Nanobody designs against a ketosteroid isomerase-related protein

A tryptophan on a helix marks this site on the target, a ketosteroid isomerase-related protein from Pseudomonadota. Hydrophobic side chains from nearby strands form a pocket with it, bordered by charged residues. All structures and binding effects here are computed rather than measured, and may be mistaken.

Target sequence: MSETHKTILQKANAAITQGDCEGFLAFCTDDTQWNFVGDRTLSGKQAVREWMATAYKEPPRFEVHRLIADGDFLSAVGEITLKDEAGKTARHAYCDVWRFRDGKLAELQAFVVEARLEGDAPARQG

Starting nanobody sequence: DVQLQESGGGLVQAGGSLRLSCAASGSTNGVVDMGWWRQAPGKEREFVARIRPYGIRSLADSVKGRFTISIDSAENTLALQMNRLKPEDTAVYYCFARGLDDYWGQGTQVTVSS

Modelled complex:
């Protein structure tokens, strides 16, 4: 059961890394609700699709370090790398808490925090 | 089609505080960045603060530690809390949103007197 949820998220993530947003949404419930903590909530596939069309114009680069499954919930813990307008990149820690319903991604609570990991290279001086 | 309405500008003494608000309406699901830029007389518009996708906050070096950016998701309202204001902060402050297009508010004047 928990292994199946991990596999589902891994397949969905593979779609988004290939730029296939509809491929990701196929793993979501129609009423999927995404809460980016400290930002906004997107309710339903159409709201998510509209957000993805802009946010994933340049897909984020992310690495999943851990998947922690328990019952209907799956937490993905890792790093996301984003560019600013000057092209400078920075690594951020993230935790996505998904709730599944009937084998599909029904709810997201997403936490992204600015953190420098020990051993990260210093930002290059221009 | 996104509409932005700023409020909260005004005259304040140096060292004081001011809170700017920006209400966003229309087709906001596709908006991925919201923030504040400012323009002083005779100068180019410059970045102040923004909330990027996933809630990642960025602030210009000149305002770090003094300004805080936040969003009230229940009211679709972006806020800029401006503390320890300096005369150099005097400018028209513009709300900005990026979606499929870039959207700007009309601006609100902030004047910091000595």

Numbering is sequential along each chain and follows no antibody scheme. The tryptophan is target W51, approached by both CDR1 and CDR2 of the starting binder. Each design is made from the best design so far and compared with it.

1. Y54L/G55Y changes neighboring CDR2 residues. Binder Y54 sits against target F36, W51, I80, L82 and V112 and hydrogen bonds to target Y56, while the G55 backbone bonds to target D39. The pair is predicted to make the binder bind much worse, and is dropped. No reliable pose emerges. A less well filled pocket and crowding near D39 are both plausible, but this design cannot separate them.

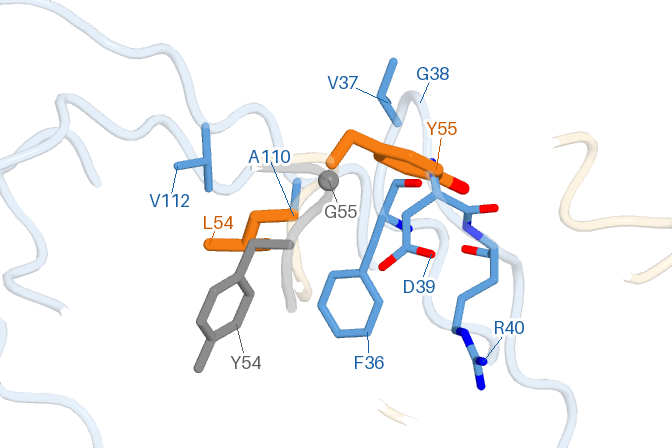
Y54L/G55Y laid onto the earlier pose near target F36, D39 and V112, with old side chains gray, new ones orange and target residues blue. The close-ups each come from a single predicted structure, whose polar contacts are dashed; a bond that most other predictions lack is treated as absent in the text.

2. V31D puts an acid in CDR1, where the valine's backbone hydrogen bonds to target R40. As a result, predicted affinity falls sharply, and valine stays. The model cannot place the binder with confidence. An acid near an arginine looks attractive, but the existing bond uses the main chain, and the side chain may occupy a spot too hydrophobic for a charge.

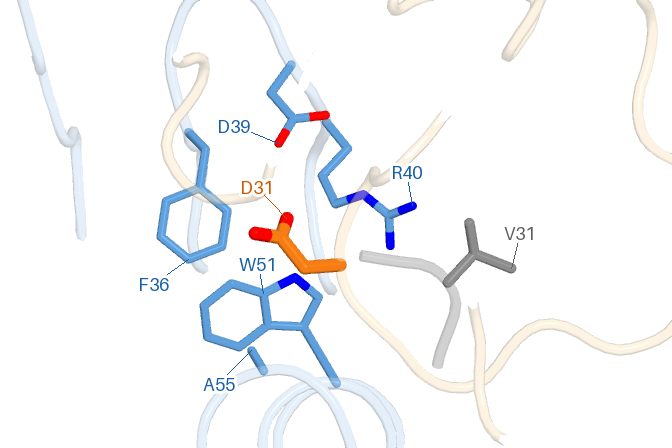
V31D laid onto the earlier pose, with target F36, D39, R40 and W51.

3. V31I/G99A slightly enlarges two residues: binder V31, with its backbone bond to target R40, and G99 in CDR3, which grazes target T54. What the pair does is boost predicted binding, and this becomes the best design so far. I31 keeps the bond and A99 still only grazes T54, so the contacts do not explain the gain. Snugger packing or a stiffer CDR3 could contribute, but neither mutation can be credited alone.

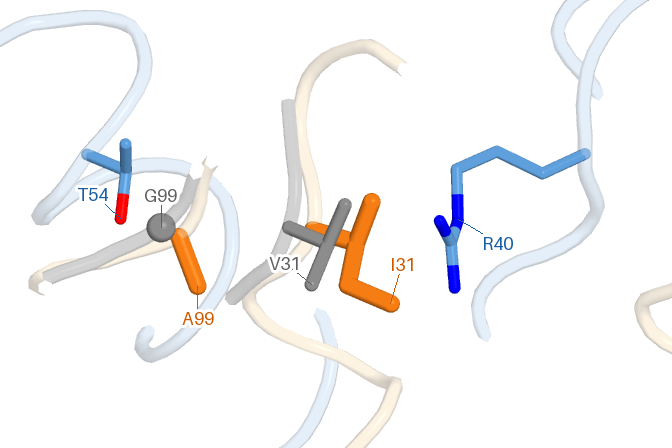
V31I/G99A with target R40 and T54.

4. I31T/G55R alters two binder residues that bond through their backbones, I31 to target R40 and G55 to target D39. Together the mutations make the binder bind far worse in the model, and neither is kept. There is no trustworthy pose to inspect. Threonine makes position 31 more polar and arginine adds bulk at 55, and either could be responsible.

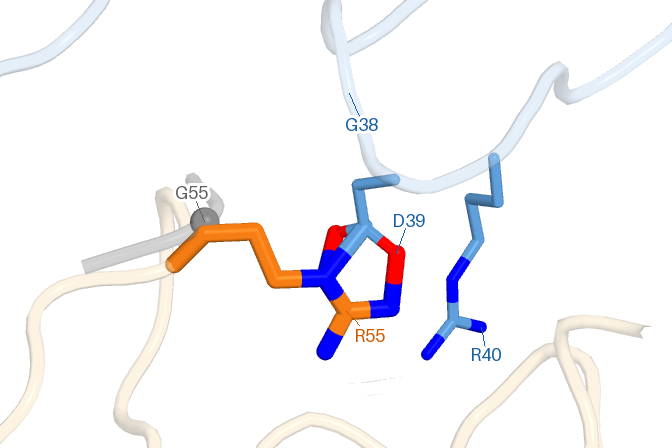
G55R beside target G38, D39 and R40.

5. S58T adds a methyl group to a CDR2 serine that only brushes target E85. Predicted affinity holds about level, and the best design so far retains serine. T58 makes no lasting contact with the target, which suggests that little depends on this position in the present arrangement.

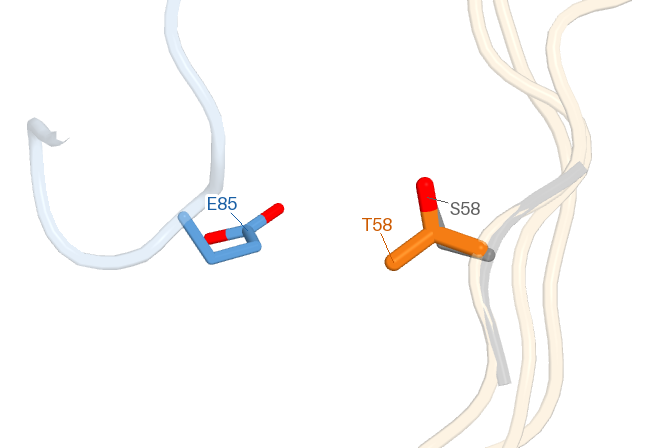
S58T near target E85.

6. Y54L now comes alone, replacing the binder tyrosine that lies among target F36, W51, I80, L82 and V112 and bonds to target Y56. Its effect is to cut predicted binding severely, so tyrosine stays. No dependable pose is found. Leucine is hydrophobic but shorter and without a polar tip, so it probably cannot reach a bonding partner in the pocket. This mutation could by itself account for the loss in design 1.

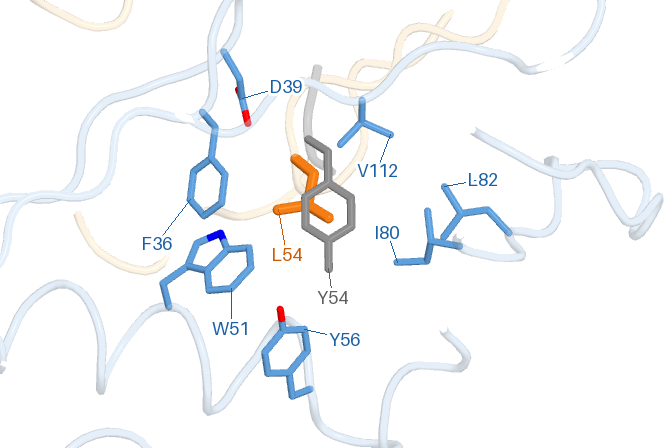
Y54L among target F36, W51, Y56, I80, L82 and V112.

7. I31W puts the largest side chain where binder I31 makes its backbone bond to target R40. The mutation is expected to make the nanobody bind much worse, and is discarded. W31 keeps that bond, so the contacts offer no explanation. One possibility is that the indole is too bulky for a space that suits valine or isoleucine.

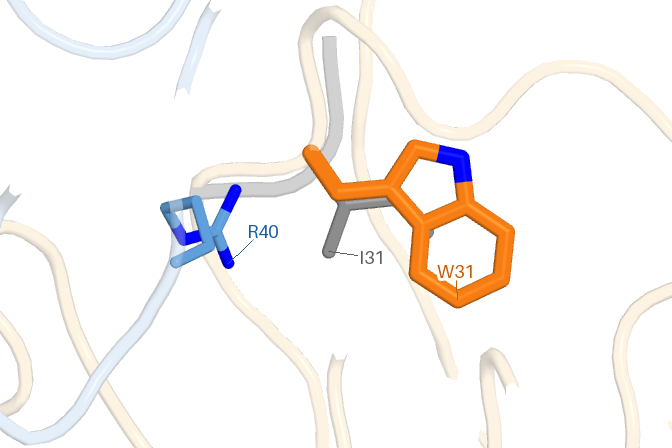
I31W beside target R40.

8. V32Y/S58N changes both CDR1 and CDR2. Binder V32 rests against W51, T54 and A55 on the target helix, and S58 lightly touches target E85. With these mutations, computed affinity drops steeply, and both are left behind. The pose becomes uncertain. Tyrosine crowding the helix is the likelier cause, given how closely the valine fits there, but the asparagine cannot be cleared.

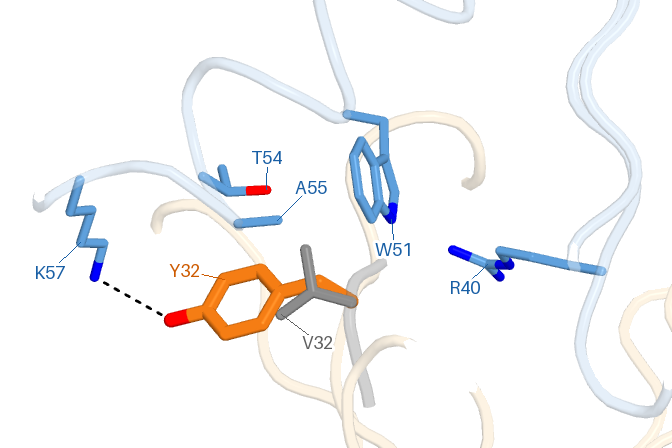
V32Y with target W51, T54 and A55.

9. A99I enlarges the CDR3 alanine that just reaches target T54. What it does is greatly reduce predicted binding, so alanine remains. The model settles on no convincing pose. A light contact need not mean spare room, and a branched side chain may push against the helix or distort CDR3.

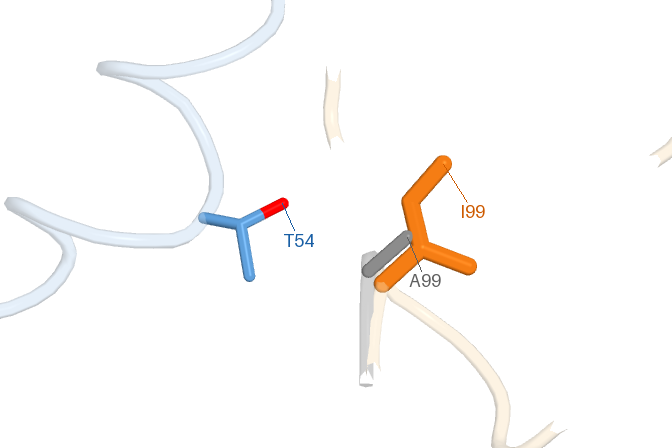
A99I near target T54.

10. I56S replaces a CDR2 isoleucine that lies against H92, V112 and V113 on the target's strands. The prediction is that this makes the binder bind far worse, and isoleucine is retained. No credible pose results. Serine is small and polar, so it probably leaves this largely hydrophobic patch uncovered.

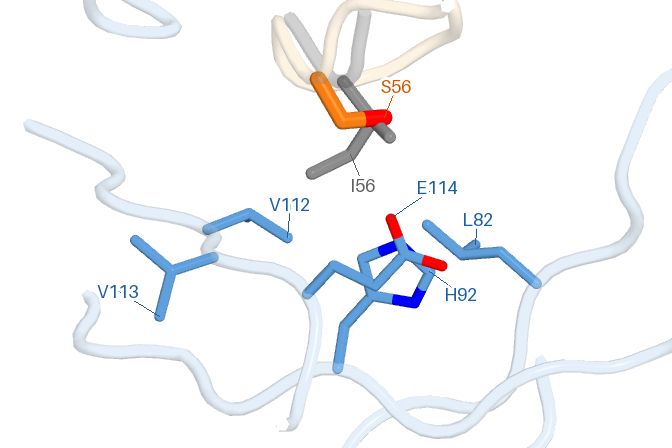
I56S with target H92, V112 and V113.

11. R52G removes a CDR2 side chain, that of an arginine hydrogen bonded to the backbone of target K83. As a result, predicted affinity increases, and this is now the best design so far. G52 only skims target D39, but binder R50 takes over the bond to the K83 backbone and also settles against target D84. The two arginines may have been competing for space, so removing one could let the other fit better.

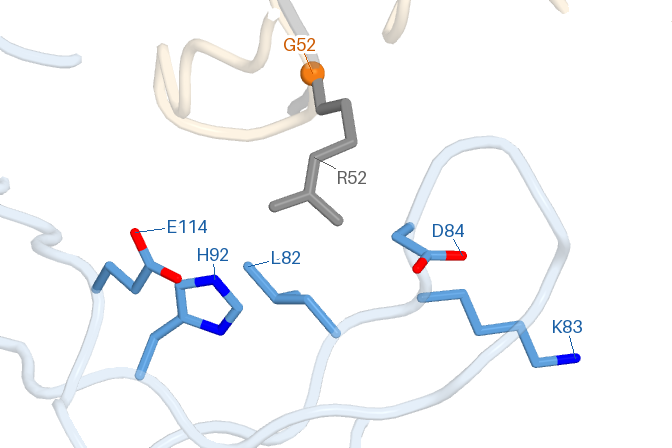
R52G with target L82, K83 and D84.

12. M34R puts a positive charge at a CDR1 position whose methionine has no persistent target contact. It boosts predicted binding and is carried forward in the best design so far. R34 forms a salt bridge with target D39, while binder S73 loses its contact with target R40. The long arginine presumably reaches a charge that methionine could not use, and this appears to outweigh the lost contact.

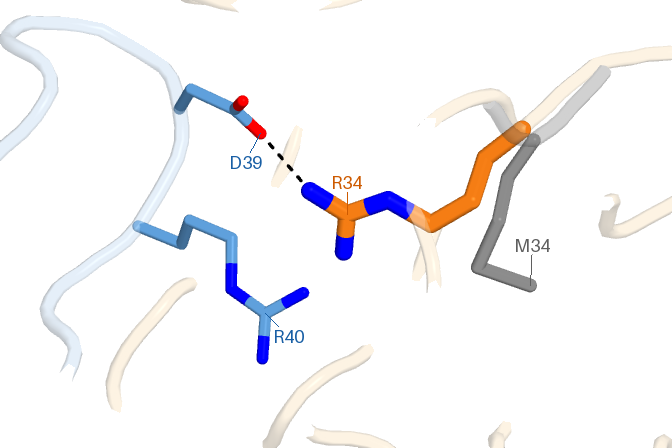
M34R with target D39 and R40.

13. G55R returns on its own, at the binder glycine whose backbone bonds to target D39. It makes the binder bind much worse in the model, and glycine stays. R55 lies against target G38 and D39, bonds to their backbones and forms a salt bridge with D39, and binder N29 and S73 also gain contacts. However, binder R34 loses its bridge to D39 and ends up near the like charge of target R40. Binder I56 also leaves target V113, and R57 loses its bond to the G38 backbone. The added side chain seems to win its contacts by displacing better ones.

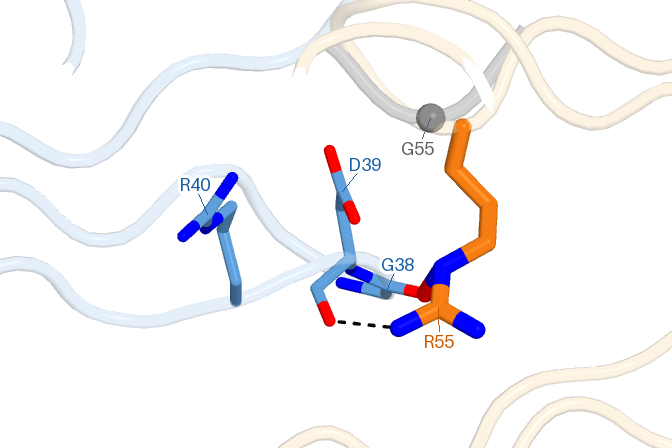
G55R against target G38, D39 and R40.

14. S58I replaces a binder serine that, in the best design so far, now hydrogen bonds to target E85. Predicted affinity decreases greatly, and the mutation is dropped. I58 has no stable target contact, and binder R50 gains a salt bridge with E85 while leaving target D84. Losing the hydroxyl and shifting R50 may both cost something. The tolerated threonine kept a hydroxyl, and was tried when this position had only a faint contact.

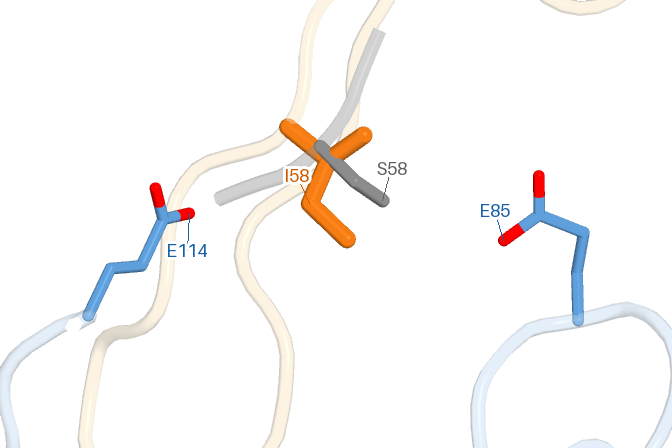
S58I with target E85 and E114.

15. Y54R swaps the pocket tyrosine for a charged residue. Binder Y54 currently contacts target F36, W51, Y56, I80, L82 and V112, with a hydrogen bond to Y56. The mutation leaves predicted binding about as it was, so tyrosine is kept. R54 still lies against F36, I80 and V112, and forms a salt bridge with target D96. That bridge probably offsets the lost contacts. Unlike leucine, arginine combines reach with a polar end.

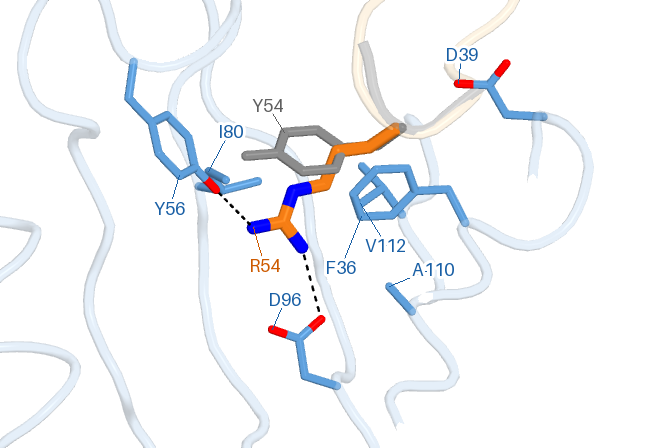
Y54R with target F36, I80, D96 and V112.

16. A99Y places an aromatic ring where the CDR3 alanine grazes target T54. It is predicted to make the binder bind far worse, and is not kept. Y99 makes only glancing contact with target E50 and T54, and binder R34 comes close to the positive charge of target R40. As with isoleucine, the bulk probably disturbs the fit while adding little useful packing.

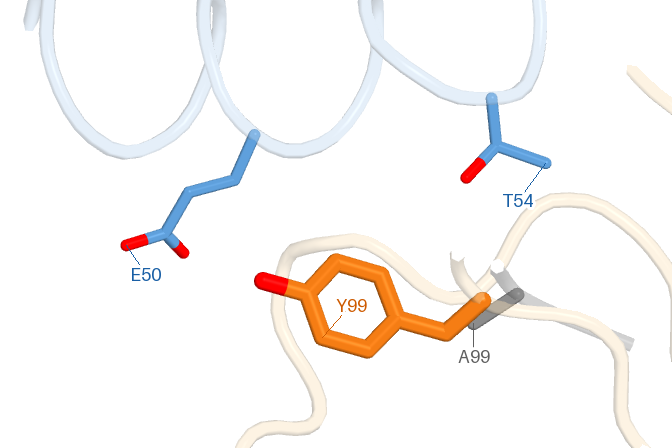
A99Y near target E50 and T54.

17. G55K puts lysine in place of the binder glycine that bonds through its backbone to target D39. As a result, modelled affinity falls a long way, and glycine remains. No reliable pose is obtained. Every replacement tried here is large and accompanies a large predicted loss, which suggests that the loop needs glycine's small size or backbone freedom.

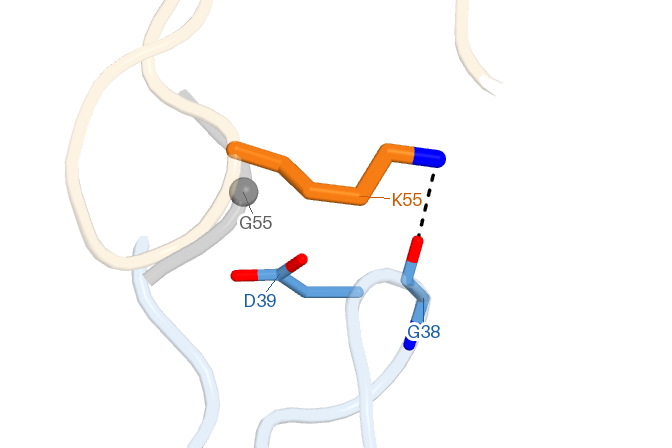
G55K beside target G38 and D39.

The best design overall is design 12, carrying V31I/M34R/R52G/G99A. It is predicted to bind far better than the starting nanobody, and its interface is modelled with confidence.

Final nanobody sequence: DVQLQESGGGLVQAGGSLRLSCAASGSTNGIVDRGWWRQAPGKEREFVARIGPYGIRSLADSVKGRFTISIDSAENTLALQMNRLKPEDTAVYYCFARALDDYWGQGTQVTVSS

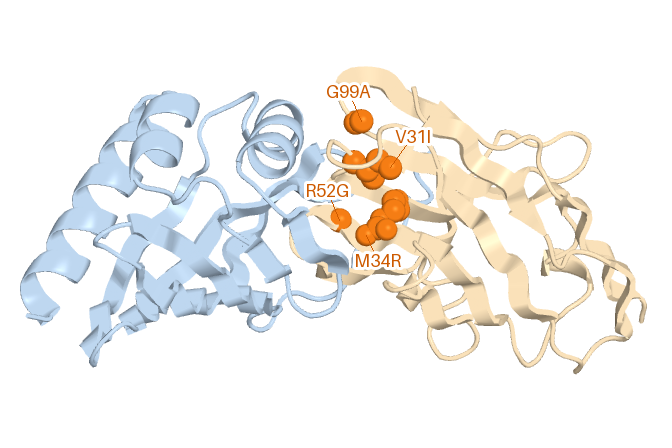
The whole final complex, with the target pale blue, the binder pale orange and side chains that differ from the start as orange spheres.

For this target, the predictions favor a long side chain with a polar end at binder position 54, either tyrosine bonding to target Y56 or arginine reaching target D96. They favor hydrophobic cover from binder I56 over target H92, V112 and V113, and compact aliphatic residues at binder 31 and 32, with V32 against target W51. Binder N29, never varied, also holds that helix at target E50.

Around the pocket, they favor binder R34 paired with target D39, glycine at binder 52 so that R50 can meet target K83 and D84, and serine at binder 58 beside target E85. Binder 55 is best left as glycine and 99 kept small. The things to avoid are an acid or large ring at binder 31, leucine at 54, serine at 56, isoleucine at 58, bulk at 55 or 99, and new contacts that push binder R34 toward target R40.